# Substitutions in an antibody Fv against a single-stranded DNA-binding protein

Target, a single-stranded DNA-binding protein from leotiomyceta: MTTMMRPMFRRAFSTTPRPNLARMQVIGRLGAEPELVATSTGKELVRYVVASSYGPSDDRKTSWFRVASFAEGGARDFLLSLQKGTLIHLDADARMSSYDDAEGQKKSNLSLVQRSIEILARPKGASAESEDAVPEKAGASA

Starting Fv: VH: QVQLVQSGAEVKKPGASVKVSCKAFGYTFTKYIIHWVRQAPGQGLEWVGWIWPKNGIANYAQKFQGRVTMTRDTSISTAYMELSRLRSDDTAVYYCARPTFGSFGLKIWGQGTMVTVSS VL: DIQMTQSPSSVSASVGDRVTIACRASESIDNYLNWYQQRPGKAPQLLIYAASNLASGVPSRFSGSGSGTDFTLTINSLQPEDFATYYCQQYYSDPYTFGGGTKLEIK

Predicted starting complex, target first:
């Protein structure tokens, strides 16, 4: 009987247990222009609201999702350029928290932290070409 | 038509301050971030920072931290960049610029403001 | 800060030529790369965003390619108005940084 001890009890790998996961995907329209804000610690973030509608065409209902994004650089500038009514796909981390309202009753709040966002459609009537066109003589008047 | 129009050229002595203005036309000033970029004579482009016009939050490149202040006046759709304790190597053309809808690039540029720092 | 290295620093070419300009980032920037054209005495003008997308109003003779760290601007069939300086720029993170520029001169 050949007894070779295999050194497999101490592999270099460890599978770090992942914390619990709550993810949400939303397809919806921006309810307002995104806002750049500062937290109490001075960190910048972009906040926006996504409206997602459902139900029959004669009885549509809308869910409103508040989203925070910690995007920087071009991804921040991209978010800040978006207009109300832009149709987007959002992939986010989901978080529920509790608070007391003005009457002391417990309420729940869903908040989403953006992981990724994609434009699916521009608002009706919007045109980046005409709005953002640079006049040939823009520098001449200065 | 969308444009950014900047204030005129400035000549300053070392140690002074300069405040460059950038007036927006043809769009809602508070809807787009404003970047500031400079270019020394015969040299490349250097990013200075940005301001969010709606609430005045700004961020600066580390090189300029403590010497640059970006502000705006939303009632006249105008952004400002003030650079203090000027040195000869601050001699440059200073540009303001903004991105376009859904784009990552700076599409709209001001005409530039030459700031000359000489003793 | 992300360093952007641009080559060559200058190119001599004739009308009708094809020119390529390279840009390398010191770390991956995915496709967060812009190209700008600057004519003498003028502000920069956006040509390409997100590495490969033509900005509105830019002629189709301009194209961009690459991702990660290595990027290329190509100009097919040069026109007289294309003689200018070209800059790449990363916008993956603050501070935005530019390449040193490539001056395209008429031969």
């Amino acid at each position: 009987m050949t007894t070779m001890m295999r050194p497999m009890f101490r592999r270099a790998f460890s599978t770090t247990p992942r914390p619990n996961l709550a993810r949400m995907q939303v397809i919806g329209r921006l309810g307002a222009e995104p806002e750049l804000v500062a937290t109490s610690t001075g960190k910048e973030l972009v906040r926006y609201v996504v409206a997602s509608s459902y139900g029959p065409s004669d009885d549509r209902k809308t869910s409103w999702f508040r989203v925070a994004s910690f995007a920087e650089g071009g991804a921040r500038d991209f978010l800040l350029s978006l207009q109300k009514g832009t149709l987007i796909h959002l992939d986010a981390d989901a978080r529920m928290s509790s608070y007391d309202d003005a009457e002391g009753q417990k309420k729940s709040n869903l908040s989403l932290v953006q992981r990724s966002i994609e434009i699916l459609a521009r608002p009706k009537g919007a045109s980046a070409e005409s709005e953002d066109a640079v006049p040939e003589k823009a520098g001449a008047s200065a | 038509q969308v444009q950014l129009v900047q204030s005129g050229a400035e000549v300053k002595k070392p140690g002074a301050s300069v405040k460059v203005s950038c007036k927006a036309f043809g769009y809602t000033f508070t809807k787009y971030i404003i970047h500031w970029v400079r270019q020394a004579p015969g040299q490349g482009l250097e990013w200075v920072g940005w301001i969010w016009p709606k609430n005045g939050i700004a961020n600066y490149a580390q090189k300029f931290q403590g010497r640059v202040t970006m502000t705006r006046d939303t009632s006249i759709s105008t952004a400002y960049m003030e650079l203090s304790r000027l040195r000869s190597d601050d001699t440059a053309v200073y540009y303001c610029a903004r991105p376009t809808f859904g784009s990552f690039g700076l599409k709209i540029w001001g005409q530039g403001t030459m700031v000359t720092v000489s003793s | 800060d992300i360093q952007m290295t641009q080559s060559p620093s200058s190119v001599s070419a004739s009308v009708g030529d094809r020119v390529t300009i390279a840009c390398r980032a010191s770390e991956s920037i995915d496709n967060y790369l812009n190209w700008y054209q600057q004519r003498p005495g003028k502000a920069p003008q956006l040509l390409i965003y997100a590495a490969s997308n033509l900005a509105s109003g830019v002629p189709s003779r301009f194209s961009g390619s690459g991702s990660g760290t290595d990027f290329t601007l190509t100009i097919n069939s040069l026109q007289p108005e294309d003689f200018a300086t070209y800059y790449c720029q990363q916008y993956y993170s603050d501070p935005y940084t530019f390449g040193g520029g490539t001056k395209l001169e008429i031969k």

The site centres on a target helix, Gly74 to Ser81, flanked by a strand carrying Leu36, Val37 and Ala38 and by acidic loops containing Glu72 and Asp132. The heavy chain covers the strand, much of the helix and Asp132, while the light chain meets the start of the helix.

Binder residues carry the prefix H: (heavy) or L: (light), target residues have none, and numbering is sequential along each chain. All structures and outcomes are computed predictions, with nothing measured in the laboratory. Each variant is built from and compared with the reference, the best design so far.

## 1. H:Asn55→Leu + H:Phe101→Tyr

H:Asn55 in CDR-H2 hydrogen-bonds to the Leu36 backbone. H:Phe101 in CDR-H3 rests against Ser81, Leu82 and Arg122, and its backbone bonds to Asp132. Replacing both is predicted to diminish binding greatly.

The variant cannot be placed reliably on the target. Leucine lacks asparagine's hydrogen-bonding amide, and tyrosine adds a hydroxyl that needs room, so either could be responsible.

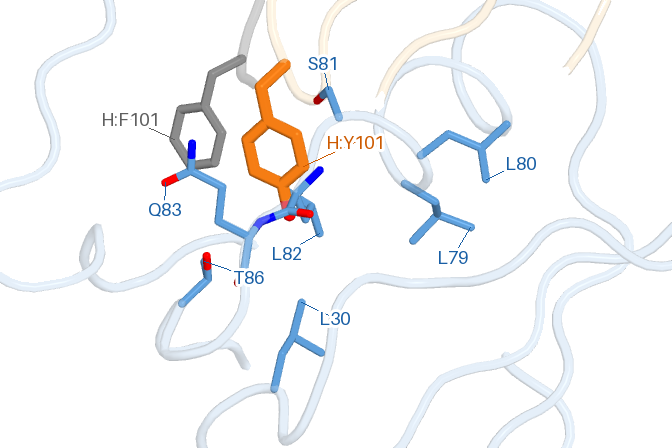
H:Phe101→Tyr is overlaid on the earlier pose near Leu80, Ser81 and Leu82, with the old side chain gray, the new one orange and target residues blue. Throughout, dashed lines are the polar contacts of just the one model drawn; the text counts only contacts that most of the models share.

## 2. H:Ile33→Arg + H:Asn59→His

H:Ile33 in CDR-H1 lies against Arg76 and Leu80, while H:Asn59 in CDR-H2 only grazes Glu44. The modelled interaction gets much weaker.

No dependable pose emerges. A positive charge beside Arg76 and the nonpolar Leu80 is plausibly unfavorable, but the histidine may also contribute.

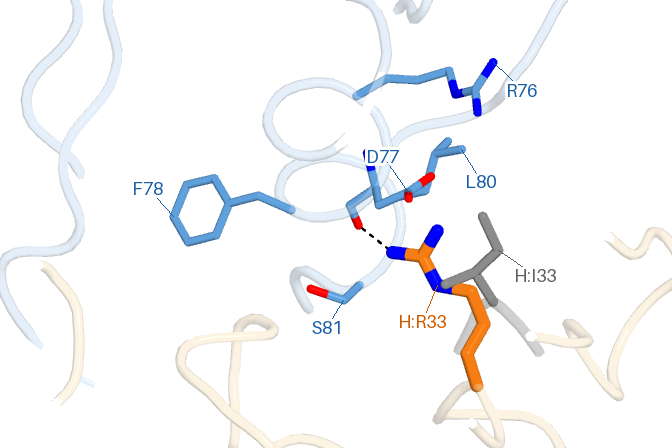
H:Ile33→Arg is shown with Arg76, Asp77 and Leu80.

## 3. H:Trp52→Lys

H:Trp52 in CDR-H2 spans Leu36 on the strand and Leu80 on the helix. Lysine here is predicted to diminish binding sharply.

In a shifted pose, it forms a salt bridge with Glu33 and bonds to the Leu80 backbone. However, H:Lys31 loses its own bridge to Glu33, and H:Trp50 leaves Leu36 and Arg76. The new polar contacts apparently cannot replace a ring between two leucines.

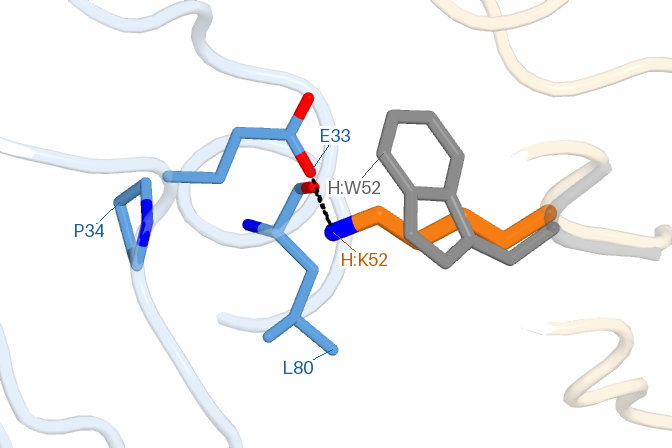
H:Trp52→Lys appears with Glu33, Pro34 and Leu80, the old binder overlaid on the new pose.

## 4. H:Ser103→Lys + L:Tyr96→Leu

H:Ser103 in CDR-H3 brushes Ser81. L:Tyr96 in CDR-L3 hydrogen-bonds to Asp77 and the backbones of Gly73 and Gly74. Predicted binding is essentially unchanged, and the reference stays.

Leucine gives up those bonds, while lysine lies along Asp77, Leu80 and Ser81. Gains and losses may cancel.

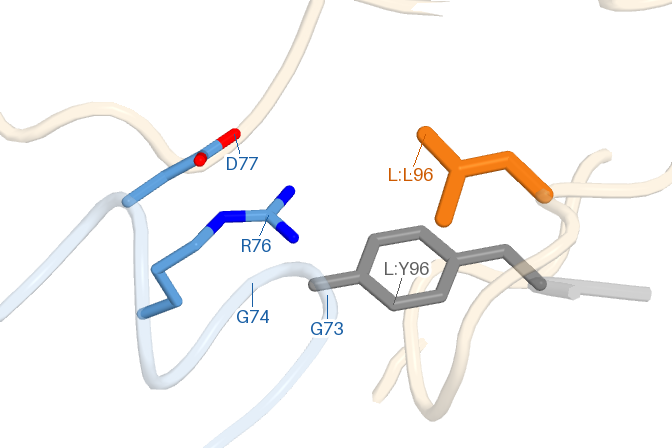
L:Tyr96→Leu is shown beside Gly73, Gly74, Arg76 and Asp77.

## 5. H:Ile57→Arg

H:Ile57 in CDR-H2 covers Leu36, Val37 and Ala38. With arginine, the modelled interaction becomes far weaker.

The pose moves, and arginine makes only glancing contact with Leu36, Ala38 and Glu44. This nonpolar stretch of strand probably prefers a compact hydrophobic partner.

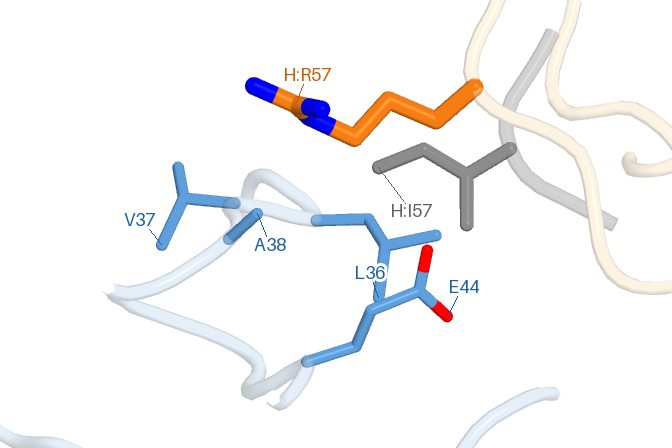
H:Ile57→Arg is drawn with Leu36, Val37, Ala38 and Glu44.

## 6. H:Trp52→Tyr

The tryptophan contacting Leu36 and Leu80 gives way to a smaller aromatic residue. This is predicted to boost binding, and the variant becomes the reference.

Tyrosine keeps both leucine contacts, reaches Glu35 and hydrogen-bonds to the Leu36 backbone. H:Lys31 also gains bonds to the Leu80 and Leu82 backbones. Unlike lysine, tyrosine adds polar bonding while preserving a ring, which likely explains the difference.

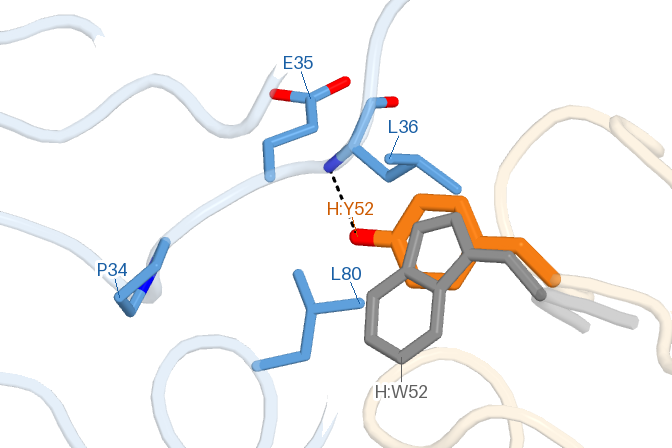
H:Trp52→Tyr is shown with Pro34, Glu35, Leu36 and Leu80.

## 7. L:Ser93→Gly + L:Tyr96→Lys

In CDR-L3, L:Ser93 skims Glu72 and Gly73, and L:Tyr96 bonds to Gly73, Gly74 and Asp77. The modelled interaction gets weaker.

Lysine forms a salt bridge with Asp77 but sits close to the positive Arg76, and H:Ile33 loses contact with that arginine. Repulsion may offset the bridge, although glycine could also loosen the loop.

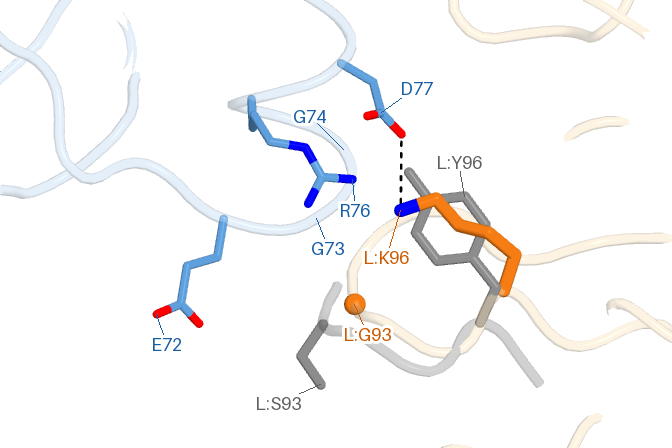
L:Ser93→Gly + L:Tyr96→Lys are drawn with Glu72, Gly73, Gly74, Arg76 and Asp77.

## 8. H:Tyr52→Trp + L:Asn31→Tyr

H:Tyr52 contacts Glu35 and both leucines and bonds to the Leu36 backbone. L:Asn31 in CDR-L1 has no persistent target contact. Together, the substitutions are predicted to diminish binding substantially.

Tryptophan retains the leucines, but the bonds gained in variant 6 disappear, which probably accounts for part of the loss. L:Tyr31 also lacks a steady partner, so the contacts do not explain any further cost.

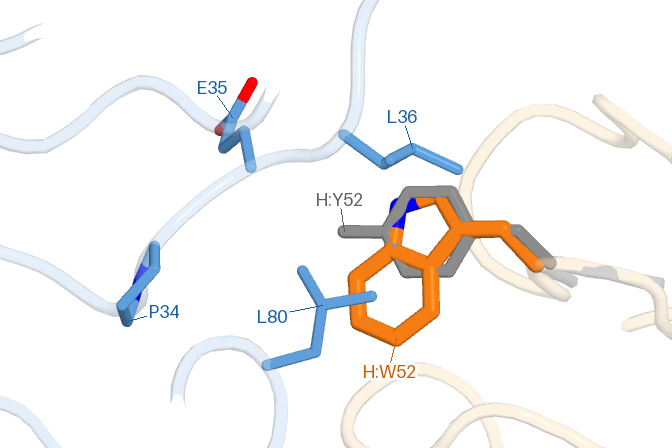
H:Tyr52→Trp is shown with Pro34, Glu35, Leu36 and Leu80.

## 9. H:Lys107→Gly + L:Ser93→Arg

H:Lys107 in CDR-H3 has marginal contact with Asp132, as L:Ser93 does with Glu72 and Gly73. The modelled interaction gets stronger, and both substitutions enter the reference.

Arginine settles against Glu72, while glycine makes no lasting contact. The pose shifts, bringing L:Tyr32 back onto Gly74 and breaking the bond from H:His35 to Asp77. A positive side chain plausibly suits the acidic loop, but this pair does not separate the two effects.

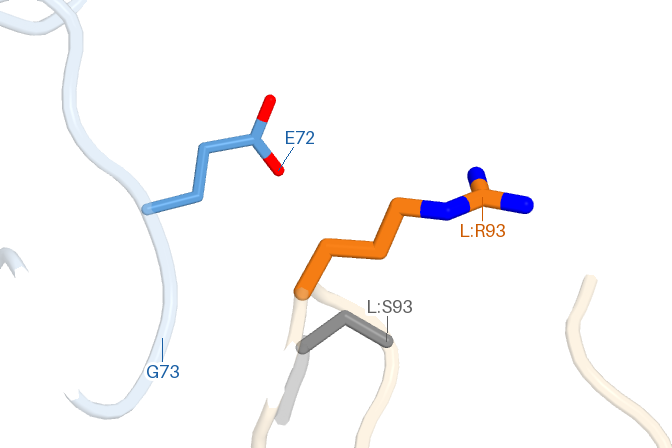
L:Ser93→Arg appears beside Glu72 and Gly73.

## 10. H:Ile33→Phe + L:Tyr32→Trp

H:Ile33 touches Arg76 and Leu80, and L:Tyr32 in CDR-L1 sits on Gly74. Enlarging both is predicted to boost binding, making this variant the reference.

Phenylalanine adds Leu36 and Asp77 to isoleucine's contacts, and tryptophan covers both Gly74 and Ala75. The pose moves, and H:Tyr52 and H:Lys54 lose Glu35. Broader aromatic packing on the helix seems to outweigh that loss, though neither ring can be credited alone.

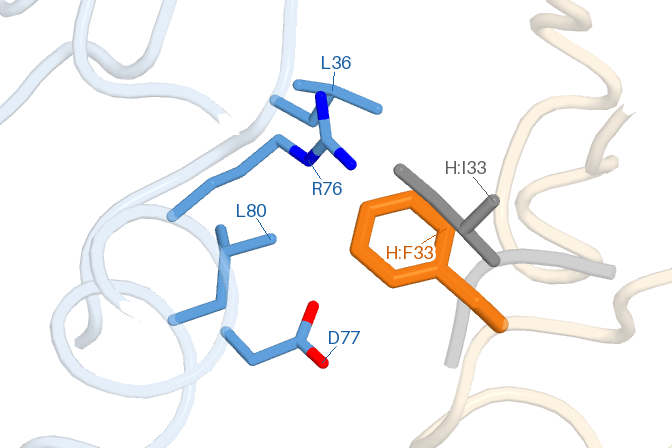
H:Ile33→Phe is shown with Leu36, Arg76, Asp77 and Leu80.

## 11. H:Pro99→Ala

H:Pro99 in CDR-H3 scarcely reaches Asp77 and Asp132. The modelled interaction holds about level, so proline is retained.

Alanine still grazes Asp77, suggesting that the proline ring contributes little here.

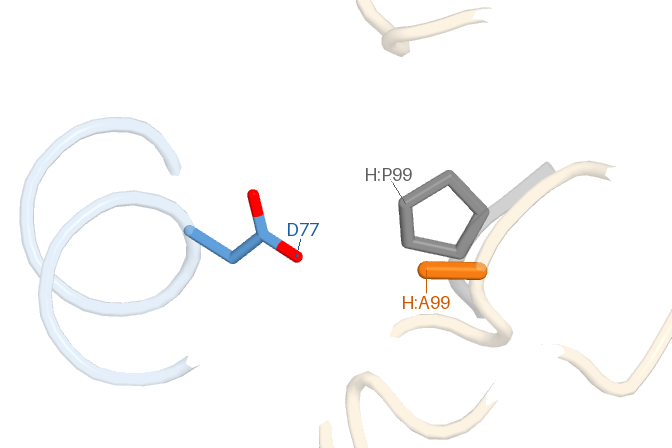
H:Pro99→Ala is drawn next to Asp77.

## 12. L:Arg93→Asp

This substitution reverses the charge of the residue lying against Glu72. A much weaker modelled interaction results.

Aspartate puts a negative charge near Glu72, and the pose shifts, with L:Tyr91 gaining a bond to Asp77. Repulsion and lost packing probably dominate, supporting a preference for positive over negative charge here.

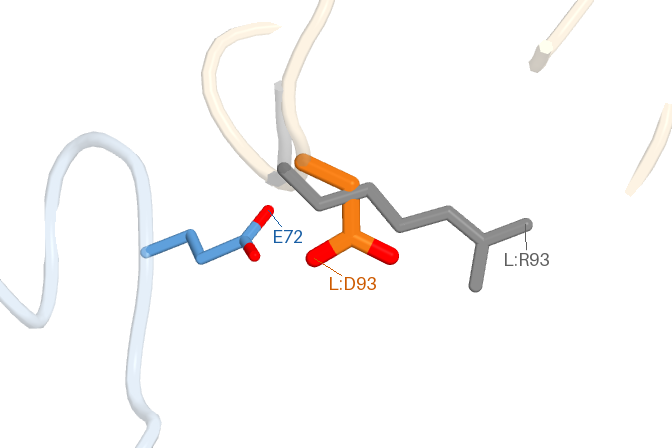
L:Arg93→Asp appears with Glu72, the old binder overlaid on the new pose.

## 13. H:Phe101→Asn + L:Asp94→Glu

H:Phe101 now rests on Ser81, its backbone bonded to Asp132. L:Asp94 in CDR-L3 forms a salt bridge with Arg76, close to the acidic Glu44 and Glu72. The pair is predicted to diminish binding.

Glutamate reproduces aspartate's contacts. Asparagine keeps the Asp132 bond but trades Ser81 for the Glu129 backbone. Elsewhere, H:Tyr52 loses Leu80 and L:Arg93 loses Glu72. Reduced packing may be the cause, but it cannot be assigned to either substitution.

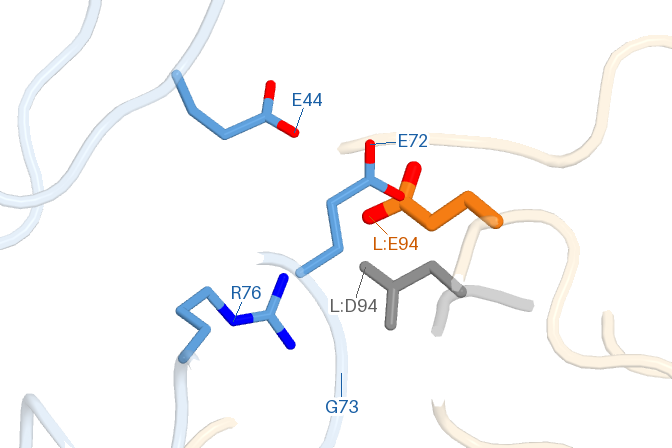
L:Asp94→Glu is shown with Glu44, Glu72, Gly73 and Arg76.

## 14. H:Phe101→Arg

The phenylalanine contacting Ser81 and Asp132 is replaced on its own. Predicted binding stays about the same, and the reference is kept.

In a shifted pose, arginine lies against Glu131 and its backbone bonds to Ser130. Contact with this acidic loop may compensate for leaving the helix, so a ring appears dispensable here.

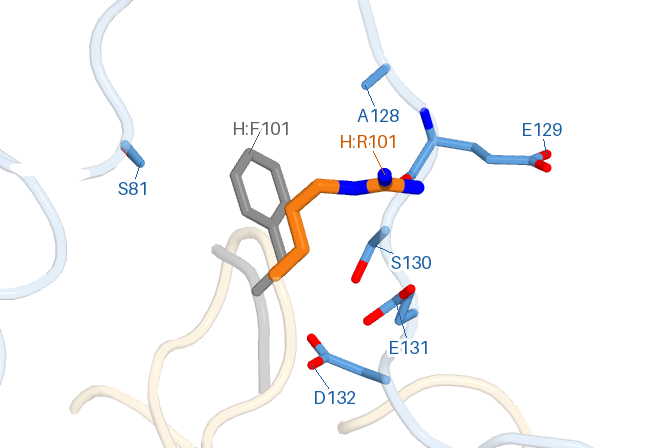
H:Phe101→Arg is drawn with Ser81 and the loop from Ala128 to Asp132.

## The resulting design

Variant 10 is the best overall, with a modelled interaction far stronger than that of the starting Fv and a confidently predicted interface. It carries H:Ile33→Phe + H:Trp52→Tyr + H:Lys107→Gly + L:Tyr32→Trp + L:Ser93→Arg.

Final Fv: VH: QVQLVQSGAEVKKPGASVKVSCKAFGYTFTKYFIHWVRQAPGQGLEWVGWIYPKNGIANYAQKFQGRVTMTRDTSISTAYMELSRLRSDDTAVYYCARPTFGSFGLGIWGQGTMVTVSS VL: DIQMTQSPSSVSASVGDRVTIACRASESIDNWLNWYQQRPGKAPQLLIYAASNLASGVPSRFSGSGSGTDFTLTINSLQPEDFATYYCQQYYRDPYTFGGGTKLEIK

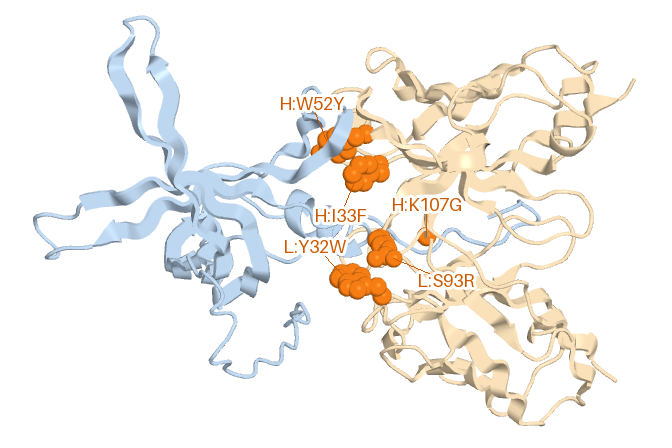
The final complex is shown with the target pale blue, the binder pale orange and side chains that differ from the start as orange spheres.

## What the target wants from a binder

The predictions favor hydrophobic and aromatic coverage where the Leu36 strand meets the helix. H:Phe33, H:Trp50, H:Tyr52 and H:Ile57 provide it, with single substitutions supporting the last two directly. H:Asn55 adds a hydrogen bond to the strand's backbone. Along the helix, H:Phe104, L:Trp32 and L:Tyr91 supply further rings.

Around this core, the favored design pairs opposite charges: L:Arg93 with Glu72, L:Asp94 with Arg76, and H:Arg98 with Asp132. There is some latitude in CDR-H3, where H:99 tolerates alanine and H:101 tolerates arginine.

The predictions argue against lysine at H:52, arginine at H:57 and aspartate at L:93. Positive charge near Arg76, at H:33 or L:96, also looks unfavorable, although that inference rests on paired substitutions. A new salt bridge is not expected to repay the loss of packing on Leu36 and Leu80.